Client: My target is a Mov34/MPN/PAD-1 family protein from Kordiimonas: MARVTIASGLIERLEEHARLWLPKEGCGLLLGNLRGPVTEVVDIAFSGNVTAQDPRKTFEIDPSLIIRLQKEARAGGLQIVGVWHSHPSGVAEPSETDKARSEVAGWVWIITGIQADICTTNAFLVSENDPHSFLPLSDI

My starting nanobody, numbered sequentially like the target, is: QVQLQESGGGLVQAGGSLRLSCAASGNISVRNGMGWYRQAPGKEREFVAAILSGGGTYYADSVKGRFTISRDNAKNTVYLQMNSLKPEDTAVYYCASGYFRYWGQGTQVTVSS

Co-folded model of the target and the binder:
């Protein structure tokens, strides 16, 4: 059974960052460790939202960030274990676009819905059997 | 199973052109972000080009204006058009997906002077 832990204080950092990006989606890469069936989410690397489309409704992670983090992981640093982004719609659930874009089985997605200064943050585990299927995490 | 398969490499004289292809299968859709990397002997793997899900493209400074990344969603294939090739472009070229977690086996490009 796959388990996920999320470092204390991380959700607050994500929600603060989501507010800074309004009315656009904020985004970043989740960093952590793989411990057998457990994914430990330890930190966040925030990215500019480099989408060529409407940034209020979609996000794209800056490839230069991905390249740097992979190099750091190979050198013994934290691994990329997932993605975070915000929804200025207020809905803290994966959209159909999010589901279609998901390719990495076993990753964690954290989504912050923000509207009228109210944040809701939910976490999801991408299924090992279907990378477009998101399993809500209840023990965060 | 993730499967990425590069083709189109070969030997070409300096100033020439090649088009690399990367066919994706399994869970991978080229509609989602794809990239090209290369690795010359004795050197670290380096970024070449990326195309993001929204269609934005990115290039390493060393290839800007000479290389073009594109994709054909119907064929689930990404391309790298390489023009004005130089000997320093000699490398094994890899395509990648999944925020560059999944890699193909690579195709050799050799540019002779």
């Amino acid at each position: 059974m796959a388990r996920v832990t999320i470092a204390s204080g991380l959700i607050e950092r994500l929600e603060e960052h989501a507010r800074l990006w309004l009315p656009k989606e904020g985004c970043g890469l989740l960093l952590g460790n793989l411990r057998g069936p457990v994914t430990e989410v330890v930190d966040i690397a925030f990215s500019g939202n480099v989408t060529a489309q409407d940034p209020r409704k979609t996000f794209e992670i800056d490839p230069s960030l991905i390249i740097r983090l992979q190099k750091e992981a190979r050198a013994g640093g934290l691994q990329i274990v997932g993605v975070w982004h915000s929804h200025p719609s207020g809905v803290a659930e994966p959209s159909e676009t999010d589901k279609a874009r998901s390719e990495v089985a076993g990753w964690v997605w954290i989504i912050t819905g923000i509207q009228a200064d109210i944040c809701t943050t939910n976490a999801f585990l991408v299924s090992e059997n279907d990378p477009h299927s998101f399993l809500p995490l209840s023990d965060i | 199973q993730v499967q990425l398969q590069e083709s189109g490499g070969g030997l070409v004289q300096a100033g020439g052109s090649l088009r690399l292809s990367c066919a994706a299968s399994g869970n991978i859709s080229v509609r989602n972000g794809m990239g090209w990397y290369r690795q010359a002997p004795g050197k670290e793997r380096e970024f070449v080009a990326a195309i993001l899900s929204g269609g934005g493209t990115y290039y390493a400074d060393s290839v800007k204006g000479r290389f073009t990344i594109s994709r054909d969603n119907a064929k689930n294939t990404v391309y790298l058009q390489m023009n004005s090739l130089k000997p320093e472009d000699t490398a094994v070229y890899y395509c990648a997906s999944g925020y560059f977690r999944y890699w193909g086996q690579g195709t050799q490009v050799t540019v002779s002077s």

Where does it sit?

Consultant: On a site combining hydrophobic target residues, including Ile61, Pro63, Ile66, Ile67 and Trp107, with polar Glu60, Gln70 and Glu103. Every structure and outcome here is a computer prediction, not a measurement.

Client: What does G98A+Y99M do in CDR3?

Consultant: The modelled interaction gets weaker. In the parent sequence, Gly98 makes a backbone hydrogen bond to target Glu103, while Tyr99 lies against target Ile61, Ile66 and Trp107. The mutant has no reliable pose. Crowding at 98 or losing the ring at 99 could be responsible.

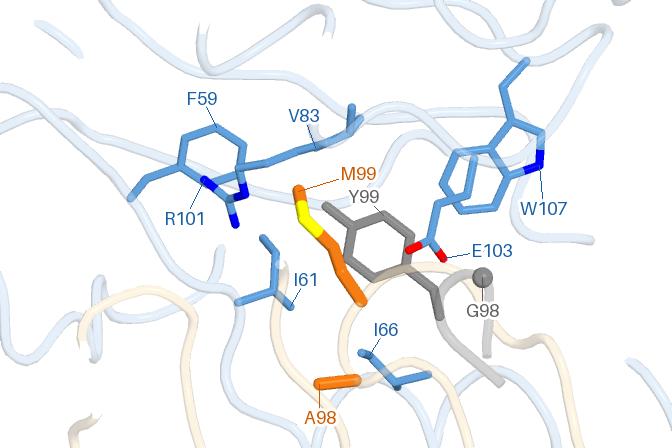
G98A+Y99M near target Ile61, Glu103 and Trp107, with old side chains gray, new ones orange and target residues blue. Each close-up shows one of several predicted models, with close polar atoms joined by dashes; the discussion ignores those that don't recur across predictions.

Client: And L52F+Y99L?

Consultant: It is predicted to bind worse, again without a dependable pose. Binder Leu52, in CDR2, originally rests on target Glu60 and Pro63. Phenylalanine may be too bulky there, although this step also removes the ring at 99.

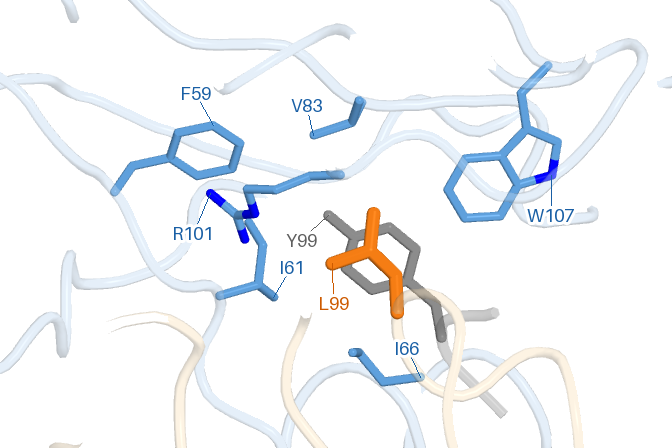
Y99L beside target Ile61, Ile66 and Trp107.

Client: What about N32R+L52Y?

Consultant: This pair is less likely to bind, by the model, and its placement is uncertain. Binder Asn32, in CDR1, hydrogen-bonds to target Glu103 and the backbone of target Ala100. Arginine may overshoot those partners, or tyrosine may crowd position 52.

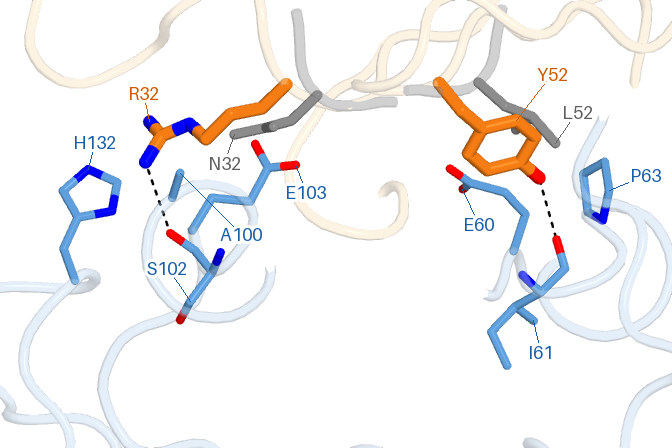
N32R+L52Y with target Glu60, Pro63, Ala100 and Glu103.

Client: How does Y99F+R101Q fare?

Consultant: The modelled interaction gets stronger, so this becomes the parent sequence. Binder Phe99 keeps target Ile61 and Trp107 and adds Phe59 and Trp109, giving up Ile66 and a backbone hydrogen bond to Gln70. Binder Gln101 retains target Val104 and adds Trp107, while binder Tyr102 gains a hydrogen bond to target Ala105's backbone. Shedding a hydroxyl and a charge plausibly suits these greasy surroundings, but neither mutation is isolated.

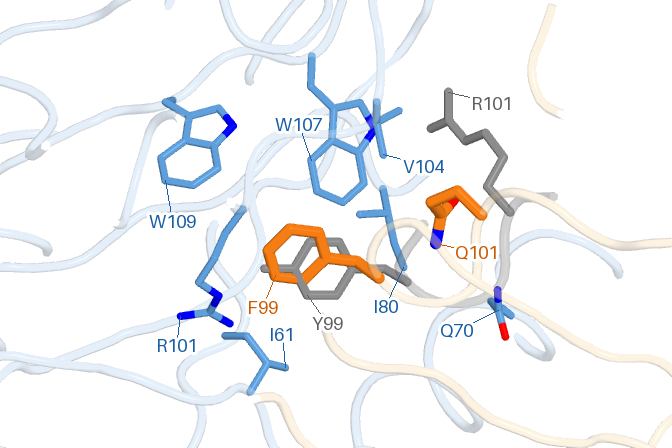
Y99F+R101Q among target Ile61, Val104, Trp107 and Trp109.

Client: What happens with A50S+Y58N in CDR2?

Consultant: The design is predicted to bind worse. Binder Ala50 and Tyr58 both lean on target Pro63, whereas Ser50 only grazes it and Asn58 finds no lasting partner. Small polar side chains probably cover the proline's nonpolar ring poorly.

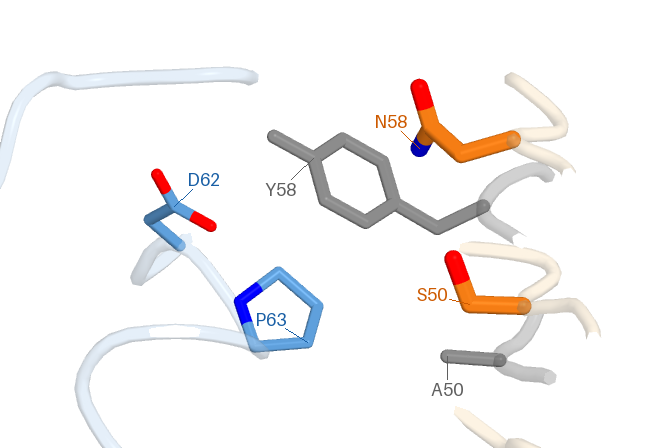
A50S+Y58N near target Asp62 and Pro63.

Client: And N27G in CDR1?

Consultant: Predicted binding is essentially unchanged, and the parent sequence stays. Binder Asn27 rests on target Pro131, while glycine just brushes target Glu103 and His132. The proline contact seems dispensable here.

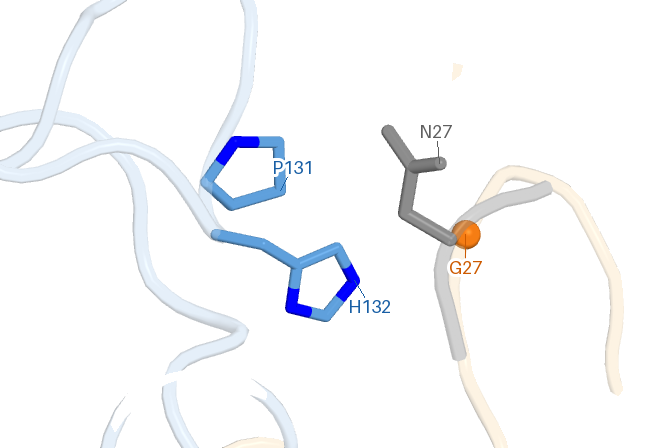
N27G beside target Pro131 and His132.

Client: What does Y58R do?

Consultant: It is far more likely to bind, by the model, and is carried forward. Where binder Tyr58 touches only target Pro63, arginine also reaches Val50. Its long chain can lie along nonpolar surface, and its charge may suit nearby target Asp62, though no salt bridge appears.

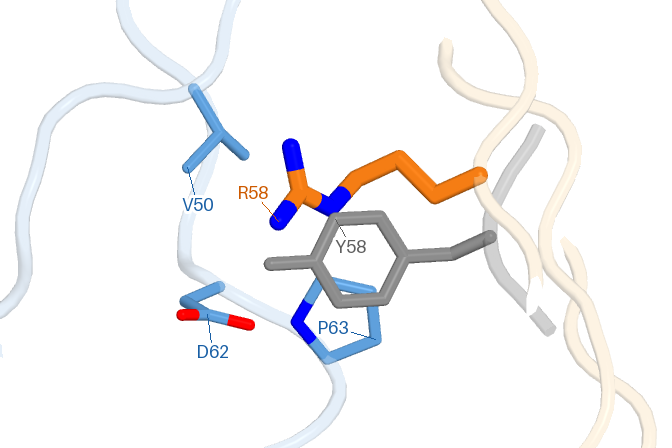
Y58R with target Val50, Asp62 and Pro63.

Client: How about G56S+F99Y?

Consultant: The modelled interaction gets weaker. Binder position 56, in CDR2, skims target Ala52 either way. Tyrosine at 99 picks up target Ile66 and Val83 but loses Phe59, Arg101 and Trp109. Its hydroxyl may be unwelcome in that hydrophobic pocket, although the serine could contribute.

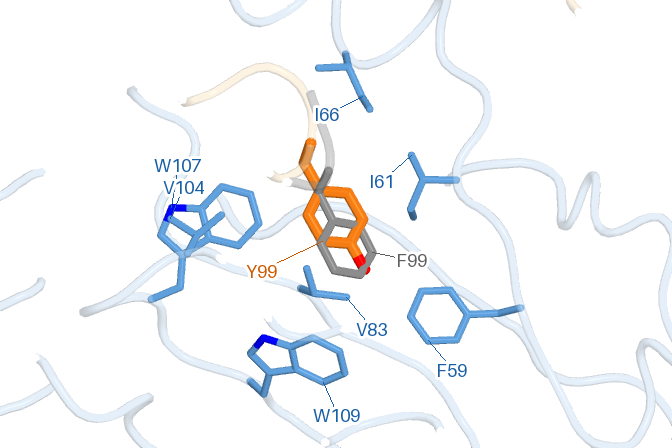
F99Y among target Phe59, Ile66, Val83 and Trp109.

Client: And V30I in CDR1?

Consultant: It is predicted to bind far worse. Neither valine nor isoleucine holds a steady contact with the target, so direct contacts don't explain the drop. The extra bulk might disturb the loop's shape.

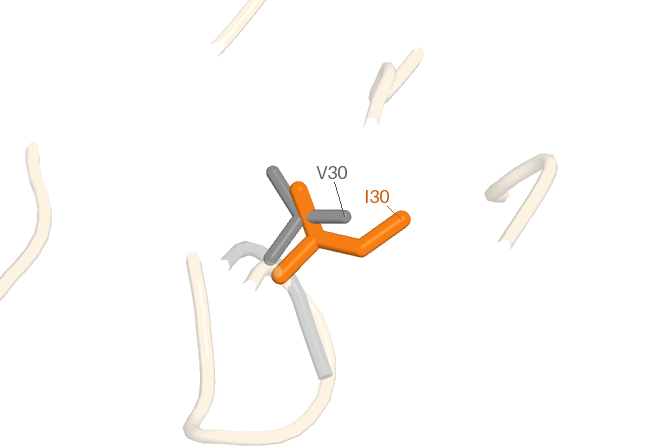
V30I, with no target residue close enough to draw.

Client: What about N32K?

Consultant: Lysine makes the design far less likely to bind, by the model, and no trustworthy pose emerges. A positive charge near target Glu103 sounds attractive, but lysine is longer than asparagine and cannot reproduce its compact amide, which bonds to both Glu103 and the Ala100 backbone.

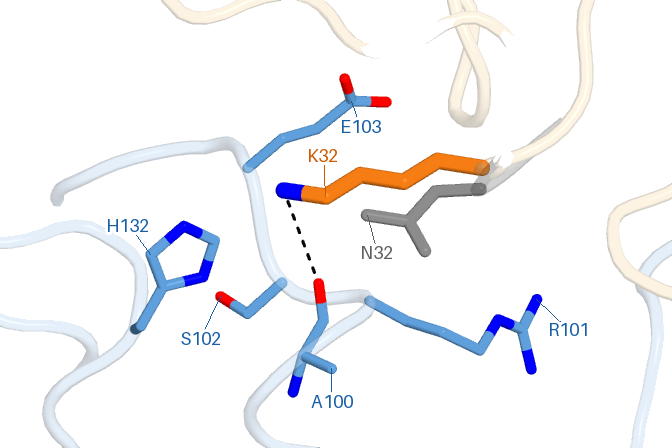
N32K near target Ala100, Arg101 and Glu103.

Client: How does N32Q+F99W do?

Consultant: The modelled interaction stays about level, so neither mutation is kept. Binder Gln32 touches target Ala100 and Arg101 but lacks both of asparagine's hydrogen bonds. Binder Trp99 stays in the pocket, adds target Val83 and Glu103, and hydrogen-bonds to target Arg101's backbone. Gains and losses may cancel.

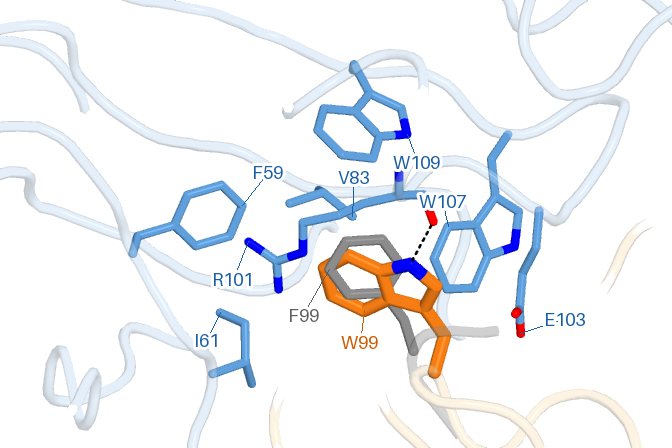
F99W among target Val83, Arg101, Trp107 and Trp109.

Client: And S29G in CDR1?

Consultant: It is predicted to bind worse. The backbone hydrogen bond from binder position 29 to target Glu103 survives, so that contact offers no explanation. Glycine may leave the loop too flexible.

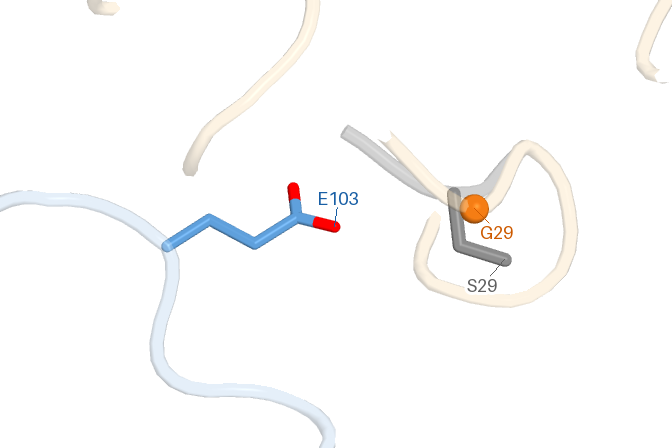
S29G beside target Glu103.

Client: What does N32Q do alone?

Consultant: The modelled interaction gets much weaker. Glutamine keeps the bond to target Ala100's backbone and still touches target Arg101 and Glu103, but loses the hydrogen bond to Glu103. One extra methylene apparently spoils the geometry. This also suggests that Trp99 compensates for Gln32 when they are paired.

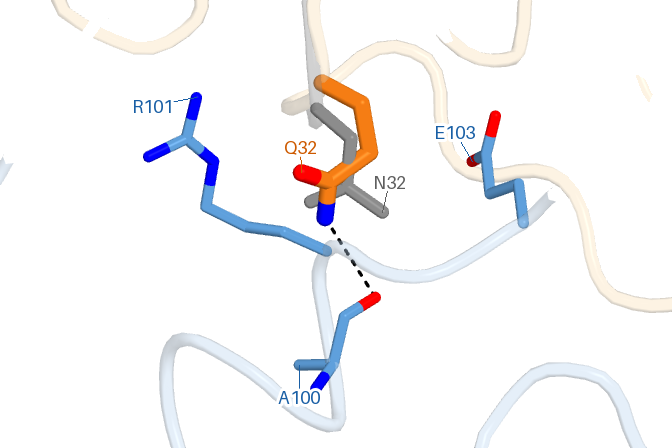
N32Q with target Ala100, Arg101 and Glu103.

Client: What about G33L+G56S?

Consultant: The pair is predicted to bind far better and becomes the parent sequence. Binder Gly33, in CDR1, has no stable contact, whereas leucine settles against target Pro63. Binder Ser56 still only skims target Ala52. Elsewhere, binder Leu52 regains target Pro63, Phe99 reaches target Ile66, and Asn27 gains a backbone hydrogen bond to target His132, while some framework contacts disappear. Leucine filling a gap over the proline is a plausible reason, but this step cannot separate the mutations.

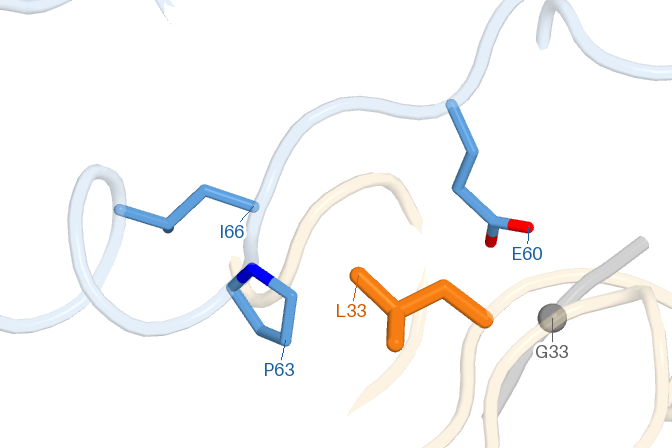
G33L near target Glu60, Pro63 and Ile66.

Client: And S56I?

Consultant: The design is about as likely to bind, by the model, so serine stays. Isoleucine makes fuller contact with target Ala52, but that small nonpolar patch seems to offer little.

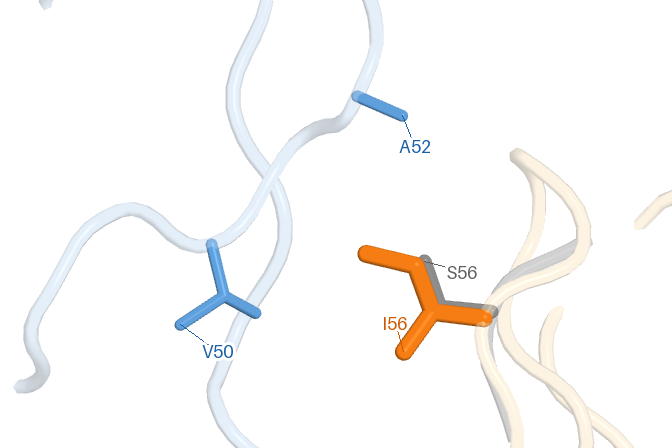
S56I beside target Val50 and Ala52.

Client: Which design is best overall?

Consultant: The one carrying G33L+G56S+Y58R+Y99F+R101Q, which has a confident modelled interface and is predicted to bind far better than the start: QVQLQESGGGLVQAGGSLRLSCAASGNISVRNLMGWYRQAPGKEREFVAAILSGGSTRYADSVKGRFTISRDNAKNTVYLQMNSLKPEDTAVYYCASGFFQYWGQGTQVTVSS

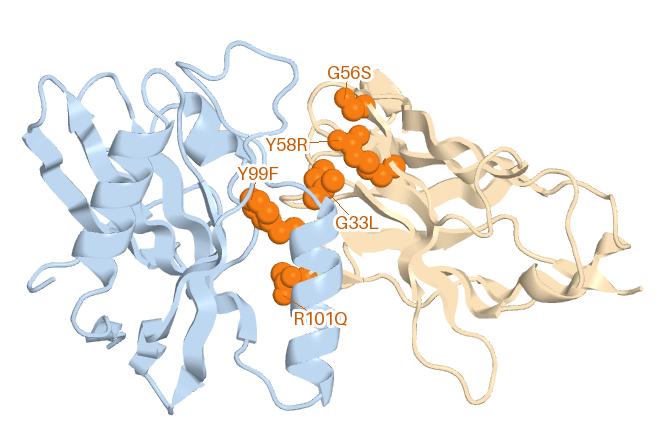
The whole final complex, with the target pale blue, the binder pale orange and side chains that differ from the start as orange spheres.

Client: So what does this target want from a binder?

Consultant: The predictions favor a hydrophobic center with precisely placed polar contacts around it. At binder position 99, that means an aromatic ring against target Ile66, Val83, Trp107 and Trp109: phenylalanine, or possibly tryptophan. Binder Leu33, Leu52 and Phe100 cover target Pro63, and neutral Gln101 lies on target Val104 and Trp107. Arginine is favored at binder position 58, although it has no steady contact in the final model.

On the polar side, the predictions favor short binder side chains: Asn32 bonding to target Ala100 and Glu103, Ser29 holding Glu103 through its backbone, and Ser53 bonding to target Glu60. Binder positions 27 and 56 look tolerant.

They argue against longer side chains at 32, isoleucine at 30 and glycine at 29. With less certainty, since these appear only in pairs, they also disfavor nonaromatic residues at 99, aromatics at 52, and small polar residues at 50 and 58.